# A nanobody against a BON domain-containing protein: CDR2 and CDR3 at the interface

Target, a BON domain-containing protein from Sphingobacteriaceae: MKYTTFRKPLSILLSSSLLFLISACGGPNDKDIQANVAKALQSNPALKGVTSNVKDGVVTLSGACQGEGCDSLAEQQVKKIDGVKSVKSQMSHEATTDLTLRTTVQSIVSRYDGVQADVAAGVVVLRGTIEKKQVEALMNELQALKPKKLDNQLAVK

Starting nanobody: QVQLQESGGGLVQAGGSLRLSCAASGTSVSSNTTGWYRQAPGKEREFVAAIWSDGTTLYADSVKGRFTISRDNAKNTVYLQMNSLKPEDTAVYYCAVGEGLGVLDEDFAYWGQGTQVTVSS

Backbone model:
């Protein structure tokens, strides 16, 4: 008996090689880049709240994160991901600044009897009353924070 | 040398309006603090309104909602729009300029000559 009906899997291996070549064709697509970017952002607690969108290898970052320099950290982390050609930040510097600005403003105004403040979108809104002699100190402290706008609704008592 | 010239005062009936102007030379209103003050006969000079270089404003409680301070940087001029005038608004109105952020009389290095506002009942 010449040989059992052993079929060489060589054509199957060539088909597997062709399937492997198809599976390995090209680098990461936008969907793969999006997944890897999302994973990197989720793995870093400092970047909680950052979201991403990927188009043609360009990553657009959005949302807000806590802490000074967190927007720079996000860009640096994302630039390293395979397939990323560039990073555009649409993260609001105001959103990151809002939390820091609000904390600092509340600390400041707590020292001025009758003064209340709200902070949103880089705008500091002052309400209530203030004595003339306290105005210089308050304005120096608040202007040093360089808010987008100081909306002063105070009145001098 | 810095010079401030007020204008726009006069006689007006209660409920009326006036617009005061403070034209500055030798200093920039865009980079300094400008204030309006007033002095009625027999009274101390009192703060009315201020505008800072960043456009922030402040008012005395007695005028808030009736008076509006504004600035024209191209004309180097500060304005006080006075609406709903009352007899107690009768005073000489002064503009003043200072480099700091305070609104005490001593915080201002330069003062205008004043313009009379008289509100009749």
């Amino acid at each position: 008996m010449k040989y059992t009906t052993f079929r060489k899997p060589l054509s199957i291996l060539l088909s597997s090689s062709l399937l492997f070549l198809i599976s390995a064709c090209g680098g990461p697509n936008d969907k793969d880049i999006q997944a890897n970017v999302a994973k990197a952002l989720q793995s870093n607690p400092a970047l909680k709240g950052v979201t991403s969108n990927v188009k043609d290898g360009v990553v657009t970052l959005s949302g807000a994160c806590q802490g000074e320099g967190c927007d720079s950290l996000a860009e640096q982390q994302v630039k390293k991901i395979d397939g990323v050609k560039s990073v555009k930040s649409q993260m609001s510097h105001e959103a990151t600044t809002d939390l820091t600005l609000r904390t600092t403003v509340q600390s400041i105004v707590s020292r001025y009897d009758g003064v209340q403040a709200d902070v949103a979108a880089g705008v500091v809104v002052l309400r209530g009353t203030i004595e003339k002699k306290q105005v210089e100190a308050l304005m120096n402290e608040l202007q040093a924070l360089k808010p987008k706008k100081l909306d002063n609704q105070l009145a001098v008592k | 040398q810095v010079q401030l010239q007020e204008s726009g005062g006069g006689l007006v009936q209660a409920g009326g309006s006036l617009r005061l102007s403070c034209a500055a030379s030798g200093t920039s209103v865009s980079s300094n603090t400008t204030g309006w003050y007033r002095q009625a006969p027999g009274k101390e000079r009192e703060f009315v309104a201020a505008i800072w270089s960043d456009g922030t404003t402040l008012y005395a409680d007695s005028v808030k909602g009736r008076f509006t301070i504004s600035r024209d940087n191209a004309k180097n001029t500060v304005y006080l729009q006075m609406n709903s005038l009352k007899p107690e608004d009768t005073a000489v109105y002064y503009c003043a300029v200072g480099e700091g952020l305070g609104v005490l009389d001593e915080d201002f290095a330069y003062w205008g000559q004043g313009t009379q506002v008289t509100v009749s009942s």

## The site

Residues are numbered sequentially along each chain, not by an antibody scheme. Everything here is computed: a structure prediction model's score for the interface, not a laboratory measurement, decides whether a variant ranks above or below the baseline.

The nanobody sits on a target helix running from Lys132 to Gln143, on a strand containing Leu150 and Asn152, and on the loop from Gln153 to Val156. In the starting model, CDR2 supplies Trp52 against the target's Val135 and Met139, Thr56 against Leu150 and Asn152, and Leu58 against Val135, Leu154 and Val156. The backbones of Thr57 and Tyr59 hydrogen-bond to Asn152 and Val156. CDR3 lays Leu101, Val103 and Leu104 along the helix, with Asp107 near Glu136, a like charge. Framework residues Phe47, Asp61 and Lys64 complete the contact.

## Leu58 and the CDR3 loop on the helix

The first variant combined L58I in CDR2 with L101I in CDR3. Leu58 lay against the target's Val135, Leu154 and Val156; Leu101 covered Glu136, Met139, Asn140 and Gln143. Computed binding went far down, and the baseline stayed as it was. The model no longer placed the binder confidently, so there were no new contacts to interpret. Isoleucine is as greasy as leucine but branches differently, so shape may matter at one or both positions.

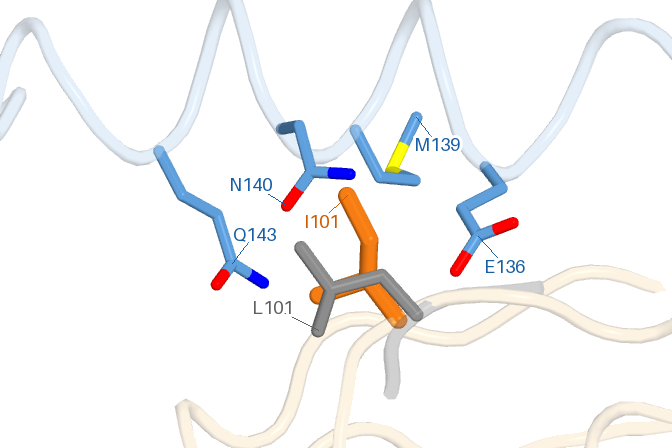
L101I laid onto the earlier design's pose, near the target's Glu136, Met139, Asn140 and Gln143; the old side chain is gray, the new one orange and the target blue. Throughout, dashed lines are the polar contacts of just the one model drawn; the description keeps to bonds found in a majority of the models.

The next variant carried V103P and L104I, neighbors in CDR3. Val103 touched the target's Lys132 and Val135, while Leu104 rested on Lys132 and Lys133. The pair was predicted to bind much more weakly and was dropped. Its placement was not trustworthy either. Proline restricts the backbone, which may have disturbed the loop, but the two effects cannot be separated.

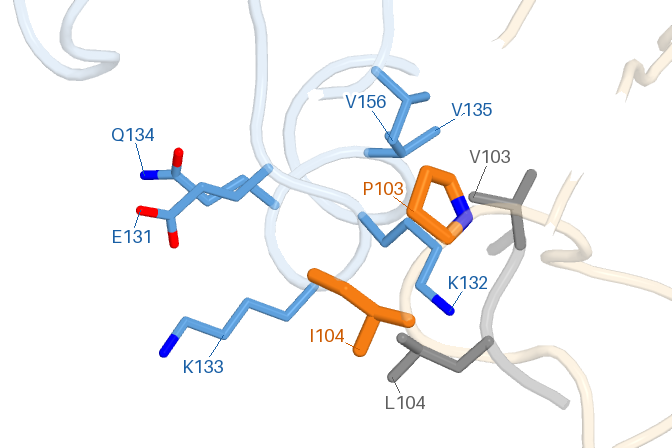
L104I and V103P laid onto the earlier design's pose, with target residues including Lys132, Lys133 and Val135.

G100N was tested alone. Gly100, in CDR3, came only marginally close to the target's Glu136. Computed binding fell by a wide margin, leaving the baseline unchanged, and the predicted pose lost its certainty. So slight a contact does not explain the size of the drop; glycine's flexibility, which asparagine lacks, is one possible reason.

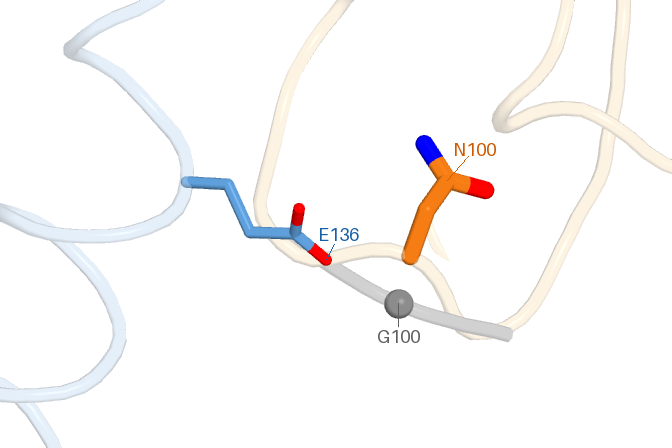
G100N laid onto the earlier design's pose, beside the target's Glu136.

The following variant joined Y59Q in CDR2 to V103Q in CDR3. Tyr59 met the target's Val156 through a backbone-to-backbone hydrogen bond, and Val103 again faced Lys132 and Val135. The result was a large predicted loss, with no reliable arrangement at the interface and nothing carried forward. Glutamine is polar where valine had been greasy, a likely handicap beside Val135, though Y59Q may share the blame.

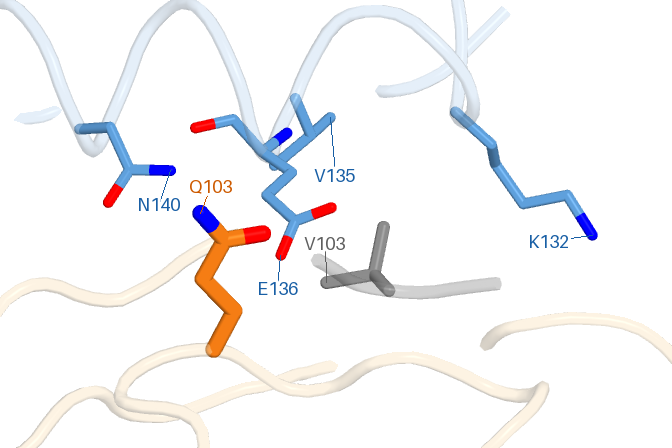
V103Q laid onto the earlier design's pose, with the target's Lys132, Val135, Glu136 and Asn140.

## Trp52, Tyr59 and the rest of CDR2

W52L and Y59F came together, both in CDR2. Trp52 covered the target's Val135 and Met139; Tyr59 made its backbone bond to Val156. This variant, too, was predicted to bind far more weakly, without a dependable pose, and the baseline held. Leucine is smaller than tryptophan and not aromatic, so it probably covers less of the helix, but the pairing leaves the cause open.

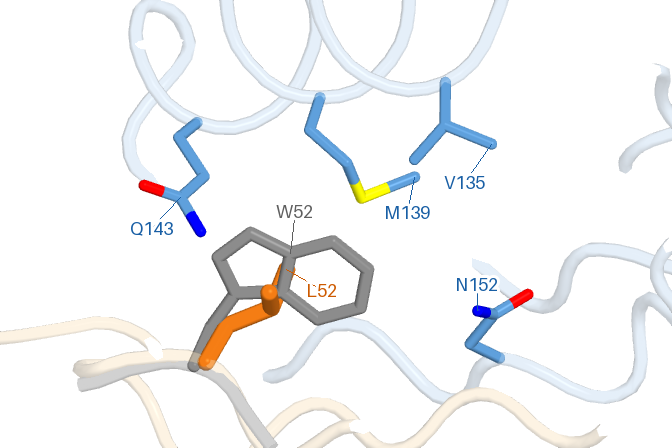
W52L laid onto the earlier design's pose, near the target's Val135, Met139, Gln143 and Asn152.

W52S was then combined with D107Y. Trp52 had the same two helix contacts, and Asp107, in CDR3, sat near the like-charged Glu136 of the target. Computed binding dropped steeply, the model could not settle the complex, and neither substitution was kept. Serine is small and polar, a poor stand-in for a large aromatic ring. Removing the like charge at 107 was not enough to offset whatever was lost.

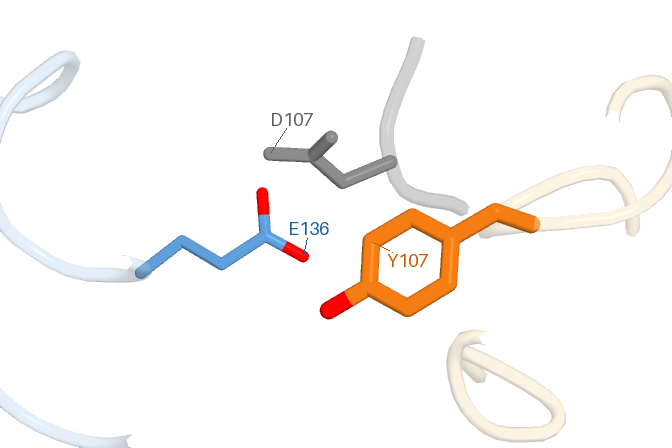
D107Y laid onto the earlier design's pose, beside the target's Glu136.

Next came D54N with L58P, both in CDR2. Asp54 only grazed the target's Gln143, whereas Leu58 was in contact with Val135, Leu154 and Val156. The variant ranked far below the baseline, which stayed in place, and its pose was uncertain. Proline offers less greasy surface than leucine and stiffens the backbone, so L58P is a plausible culprit, though not an isolated one.

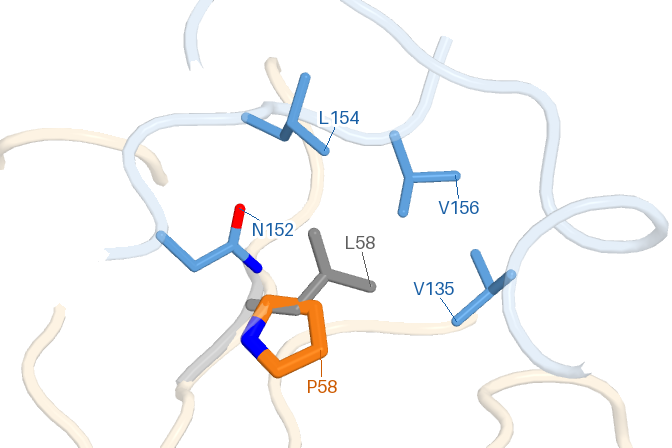
L58P laid onto the earlier design's pose, with the target's Val135, Asn152, Leu154 and Val156.

Y59W and L104I formed the next pair. Tyr59 offered its backbone to the target's Val156, and Leu104 lay over Lys132 and Lys133. Again the predicted loss was large; no confident geometry emerged and the baseline did not move. Tryptophan is bulkier than tyrosine and may not be accommodated, but the known contacts do not show this.

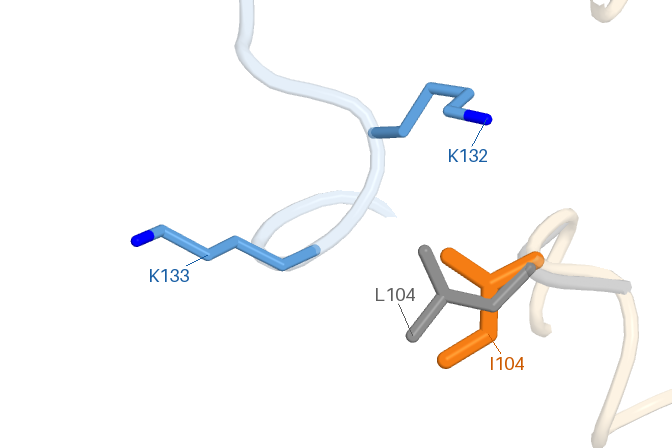
L104I laid onto the earlier design's pose, with the target's Lys132 and Lys133.

Y59V tested position 59 by itself. The residue's recorded link to the target was still the backbone bond to Val156. Computed binding went far down, the pose became unreliable, and Tyr59 remained. Since any residue but proline could in principle offer that backbone bond, the contacts do not explain the loss. The tyrosine side chain may instead help hold the nanobody's own structure in shape.

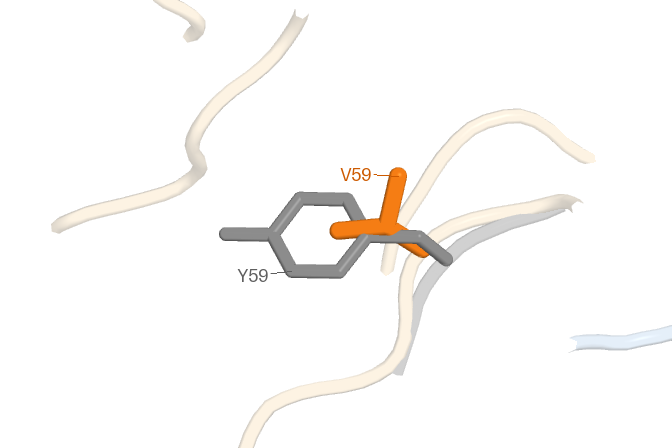
Y59V laid onto the earlier design's pose, where no target residue is close enough to be drawn.

## The polar edge: Glu136 and Gln143

G102R and D107K placed two positive charges in CDR3. Gly102 came only marginally near the target's Glu136, and Asp107 faced it with a like charge. On paper, both substitutions should suit an acidic neighbor. The variant was nonetheless predicted to bind much more weakly, with no clear pose, and was not adopted. The contacts offer no explanation; they show only that matching one nearby charge was not sufficient.

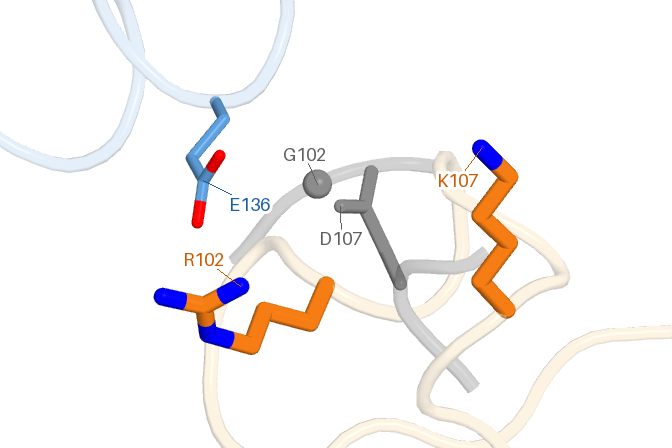
G102R and D107K laid onto the earlier design's pose, beside the target's Glu136.

D54N returned, this time with T56I, also in CDR2. Asp54 grazed the target's Gln143, and Thr56 touched Leu150 and Asn152. Computed binding went far up, and both substitutions entered the baseline. Asn54 now hydrogen-bonded to Gln143, while Ile56 kept the contacts with Leu150 and Asn152; Lys64 lost a hydrogen bond to the backbone of Gln153. Isoleucine's larger greasy surface probably suits Leu150, but the gain belongs to the pair.

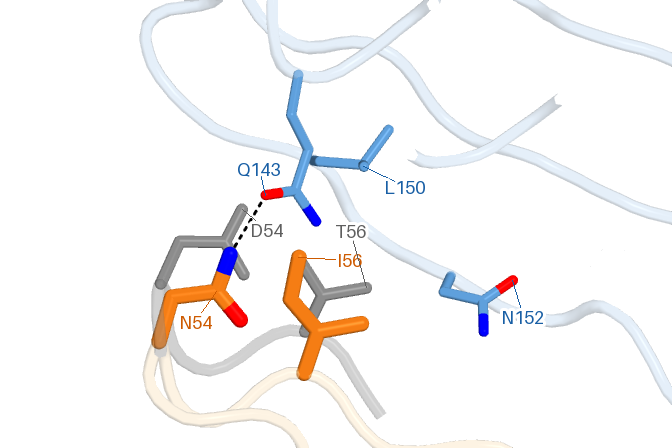
T56I and D54N near the target's Gln143, Leu150 and Asn152.

## CDR3 on the helix again

On this new baseline, L101I was paired with V103W. Leu101 contacted the target's Glu136, Met139 and Asn140, and Val103 contacted Lys132 and Val135. Computed binding fell heavily, the interface could not be placed with confidence, and the baseline stood. Tryptophan is much larger than valine and may be too big for this spot, although L101I could also have contributed.

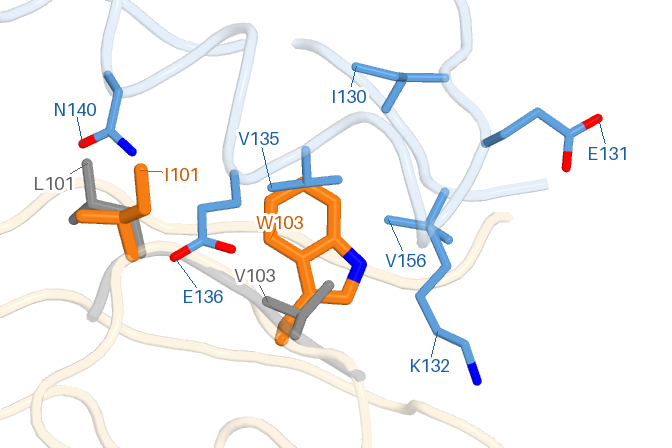
L101I and V103W laid onto the earlier design's pose, with target residues including Lys132, Val135, Glu136 and Asn140.

L104K and D105N followed. Leu104 rested on the target's Lys132 and Lys133, with Asp105 at the margin of Lys132. The pair was predicted to bind far more weakly, lost its defined pose and was set aside. Charge offers a simple reading: the variant puts a positive lysine beside two others and removes a negative aspartate nearby.

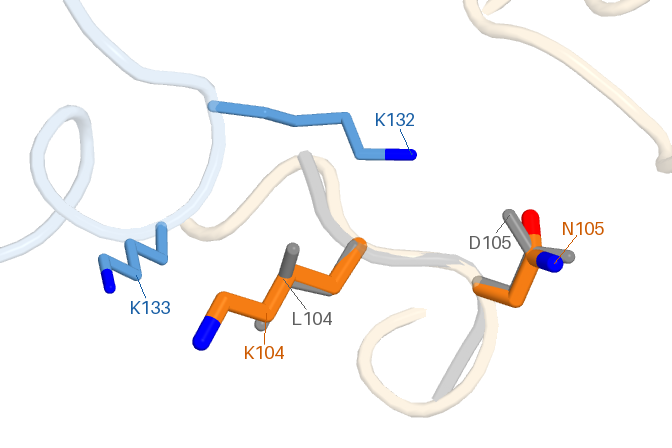
L104K and D105N laid onto the earlier design's pose, with the target's Lys132 and Lys133.

## Position 56 and the strand

I56R was tried with V103L. Ile56 lay on the target's Leu150 and Asn152, and Val103 on Lys132 and Val135. Computed binding went sharply down with no credible placement, so Ile56 and Val103 stayed. Arginine is long and charged, a doubtful neighbor for Leu150; leucine's extra bulk at 103 may also have hurt.

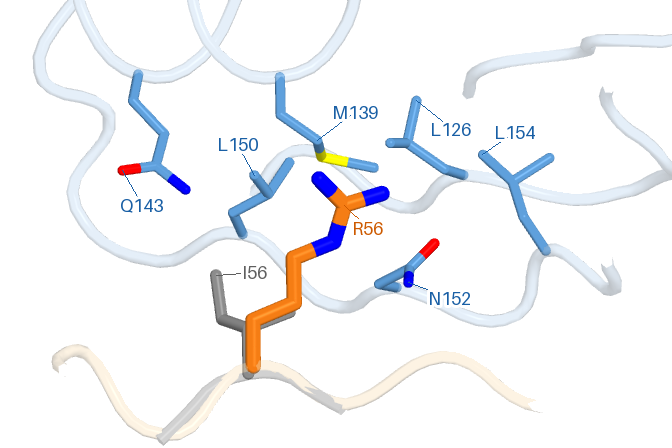
I56R laid onto the earlier design's pose, with target residues including Met139, Gln143, Leu150 and Asn152.

I56N changed one residue only, the same Ile56 against Leu150 and Asn152. This variant was predicted to bind more tightly, a plain gain, and Asn56 joined Asn54 in the baseline. The Asn56 side chain hydrogen-bonded to the backbone of Leu150. Elsewhere, Lys64 regained its bond to the backbone of Gln153, and Asp105 formed a salt bridge with Lys132. A small polar residue can apparently work here by trading greasy contact for hydrogen bonding.

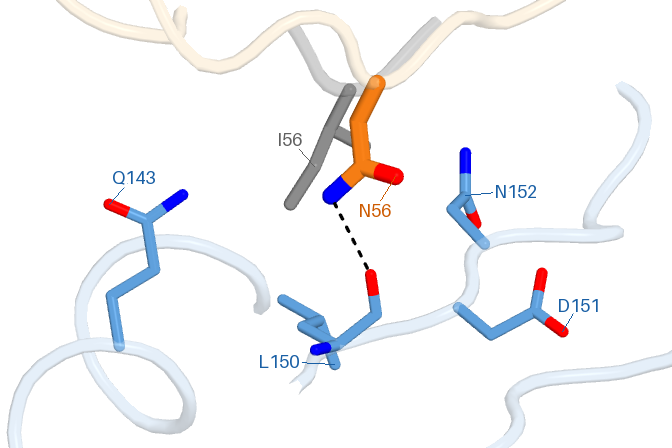
I56N near the target's Gln143, Leu150, Asp151 and Asn152.

V103D, also a single substitution, replaced the valine facing the target's Lys132 and Val135. Computed binding collapsed, the pose was no longer dependable, and Val103 was retained. Aspartate might have attracted Lys132, yet a charged side chain is a poor partner for Val135, which likely weighed more.

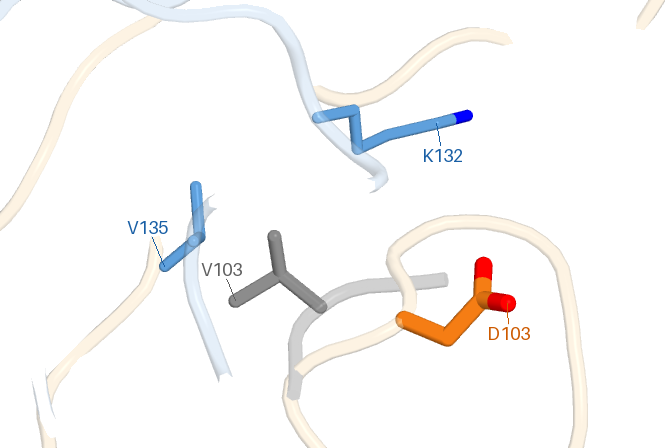
V103D laid onto the earlier design's pose, beside the target's Lys132 and Val135.

The next variant put isoleucine back with N56I and added L101Y. Asn56 held the backbone of Leu150, and Leu101 touched Met139 and Asn140. Computed binding went up plainly, and both substitutions were carried forward. Ile56 again covered Leu150 and Asn152. Tyr101 reached Glu136, Met139 and Gln143, with a hydrogen bond to Gln143; Lys64 gained contact with Gln153, while the Asp105 salt bridge disappeared. This design differs from the earlier Asn54 and Ile56 baseline only by Tyr101, so the successive rankings favor the tyrosine, plausibly because it combines an aromatic ring with a polar group.

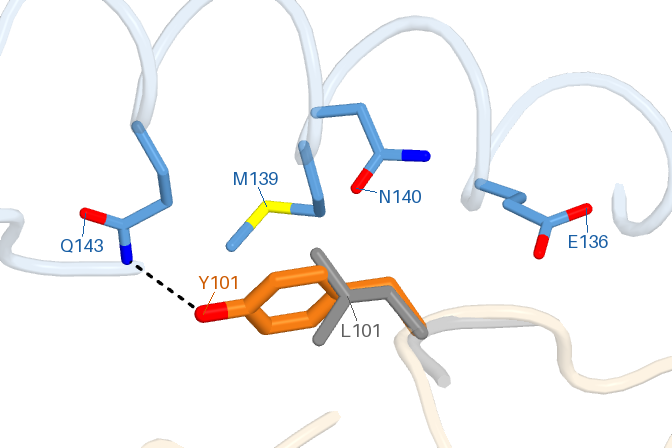
L101Y near the target's Glu136, Met139, Asn140 and Gln143.

I56V and D107E were tested together. Ile56 lay on Leu150 and Asn152, and Asp107 remained close to Glu136. The variant was predicted to bind much more weakly, and the baseline was unchanged. Here the new contacts could be read: Val56 kept Asn152 but not Leu150, Glu107 still faced a like charge, and Tyr101 lost its hydrogen bond to Gln143. Valine's smaller side chain may explain the lost contact with Leu150, but not necessarily the whole drop.

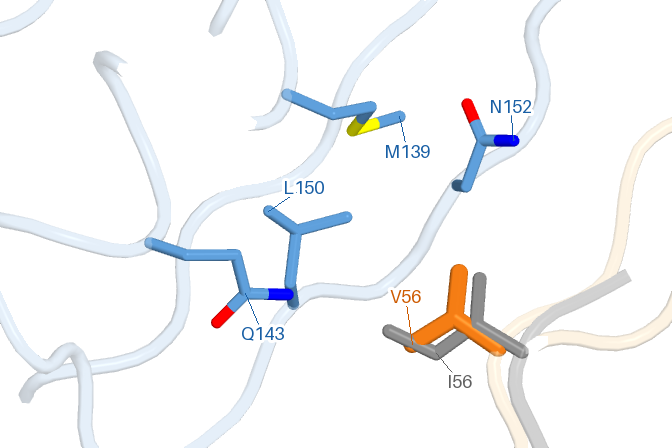
I56V near the target's Met139, Gln143, Leu150 and Asn152.

## The whole interface

The best design carried D54N, T56I and L101Y, and was predicted to bind much more tightly than the starting nanobody, through a confidently modelled interface.

Final nanobody: QVQLQESGGGLVQAGGSLRLSCAASGTSVSSNTTGWYRQAPGKEREFVAAIWSNGITLYADSVKGRFTISRDNAKNTVYLQMNSLKPEDTAVYYCAVGEGYGVLDEDFAYWGQGTQVTVSS

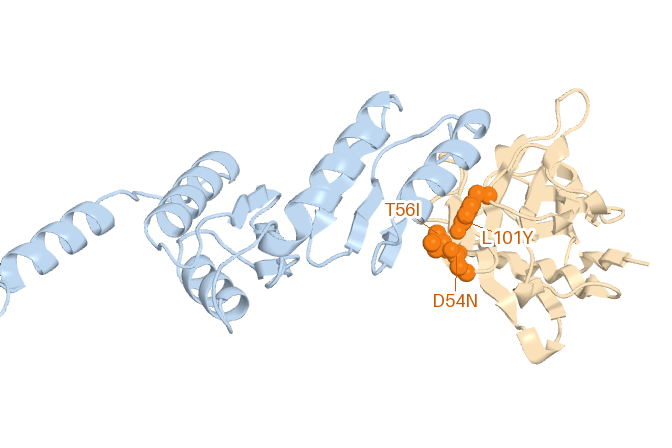
The whole final complex, with the target pale blue, the binder pale orange and the side chains that differ from the start shown as orange spheres.

## What this target wants from a binder

The predictions favor a greasy center with polar contacts around it. Against Val135 and Met139, they favor keeping Trp52; leucine and serine both ranked far lower, though always with a partner substitution. Leu58 fits the pocket edge formed by Val135, Leu154 and Val156, and neither isoleucine nor proline replaced it successfully in the pairs tried.

At 103, the predictions favor valine's modest, greasy side chain facing Lys132 and Val135. Aspartate failed there alone; proline, glutamine, tryptophan and leucine failed in pairs. Leu104 is best left on Lys132 and Lys133, and adding positive charge there looks unwise. Tyr101 is favored over leucine for reaching Met139 and Gln143 together.

Position 56 accepts more than one solution: isoleucine covering Leu150 and Asn152, or asparagine bonding to the backbone of Leu150. Asparagine ranked higher when residue 101 was leucine, but was never tried beside Tyr101. Arginine and valine did poorly, each in a pair. D54N appeared in both a large gain and a large loss, so its own value is unsettled.

Finally, the predictions favor leaving Gly100 and Tyr59 alone, even though their contacts do not show why. Asp107 looks like a flaw beside Glu136, yet every variant that changed it ranked far lower, always with a second substitution. A nearby like charge is therefore a question to test singly, not a guaranteed improvement.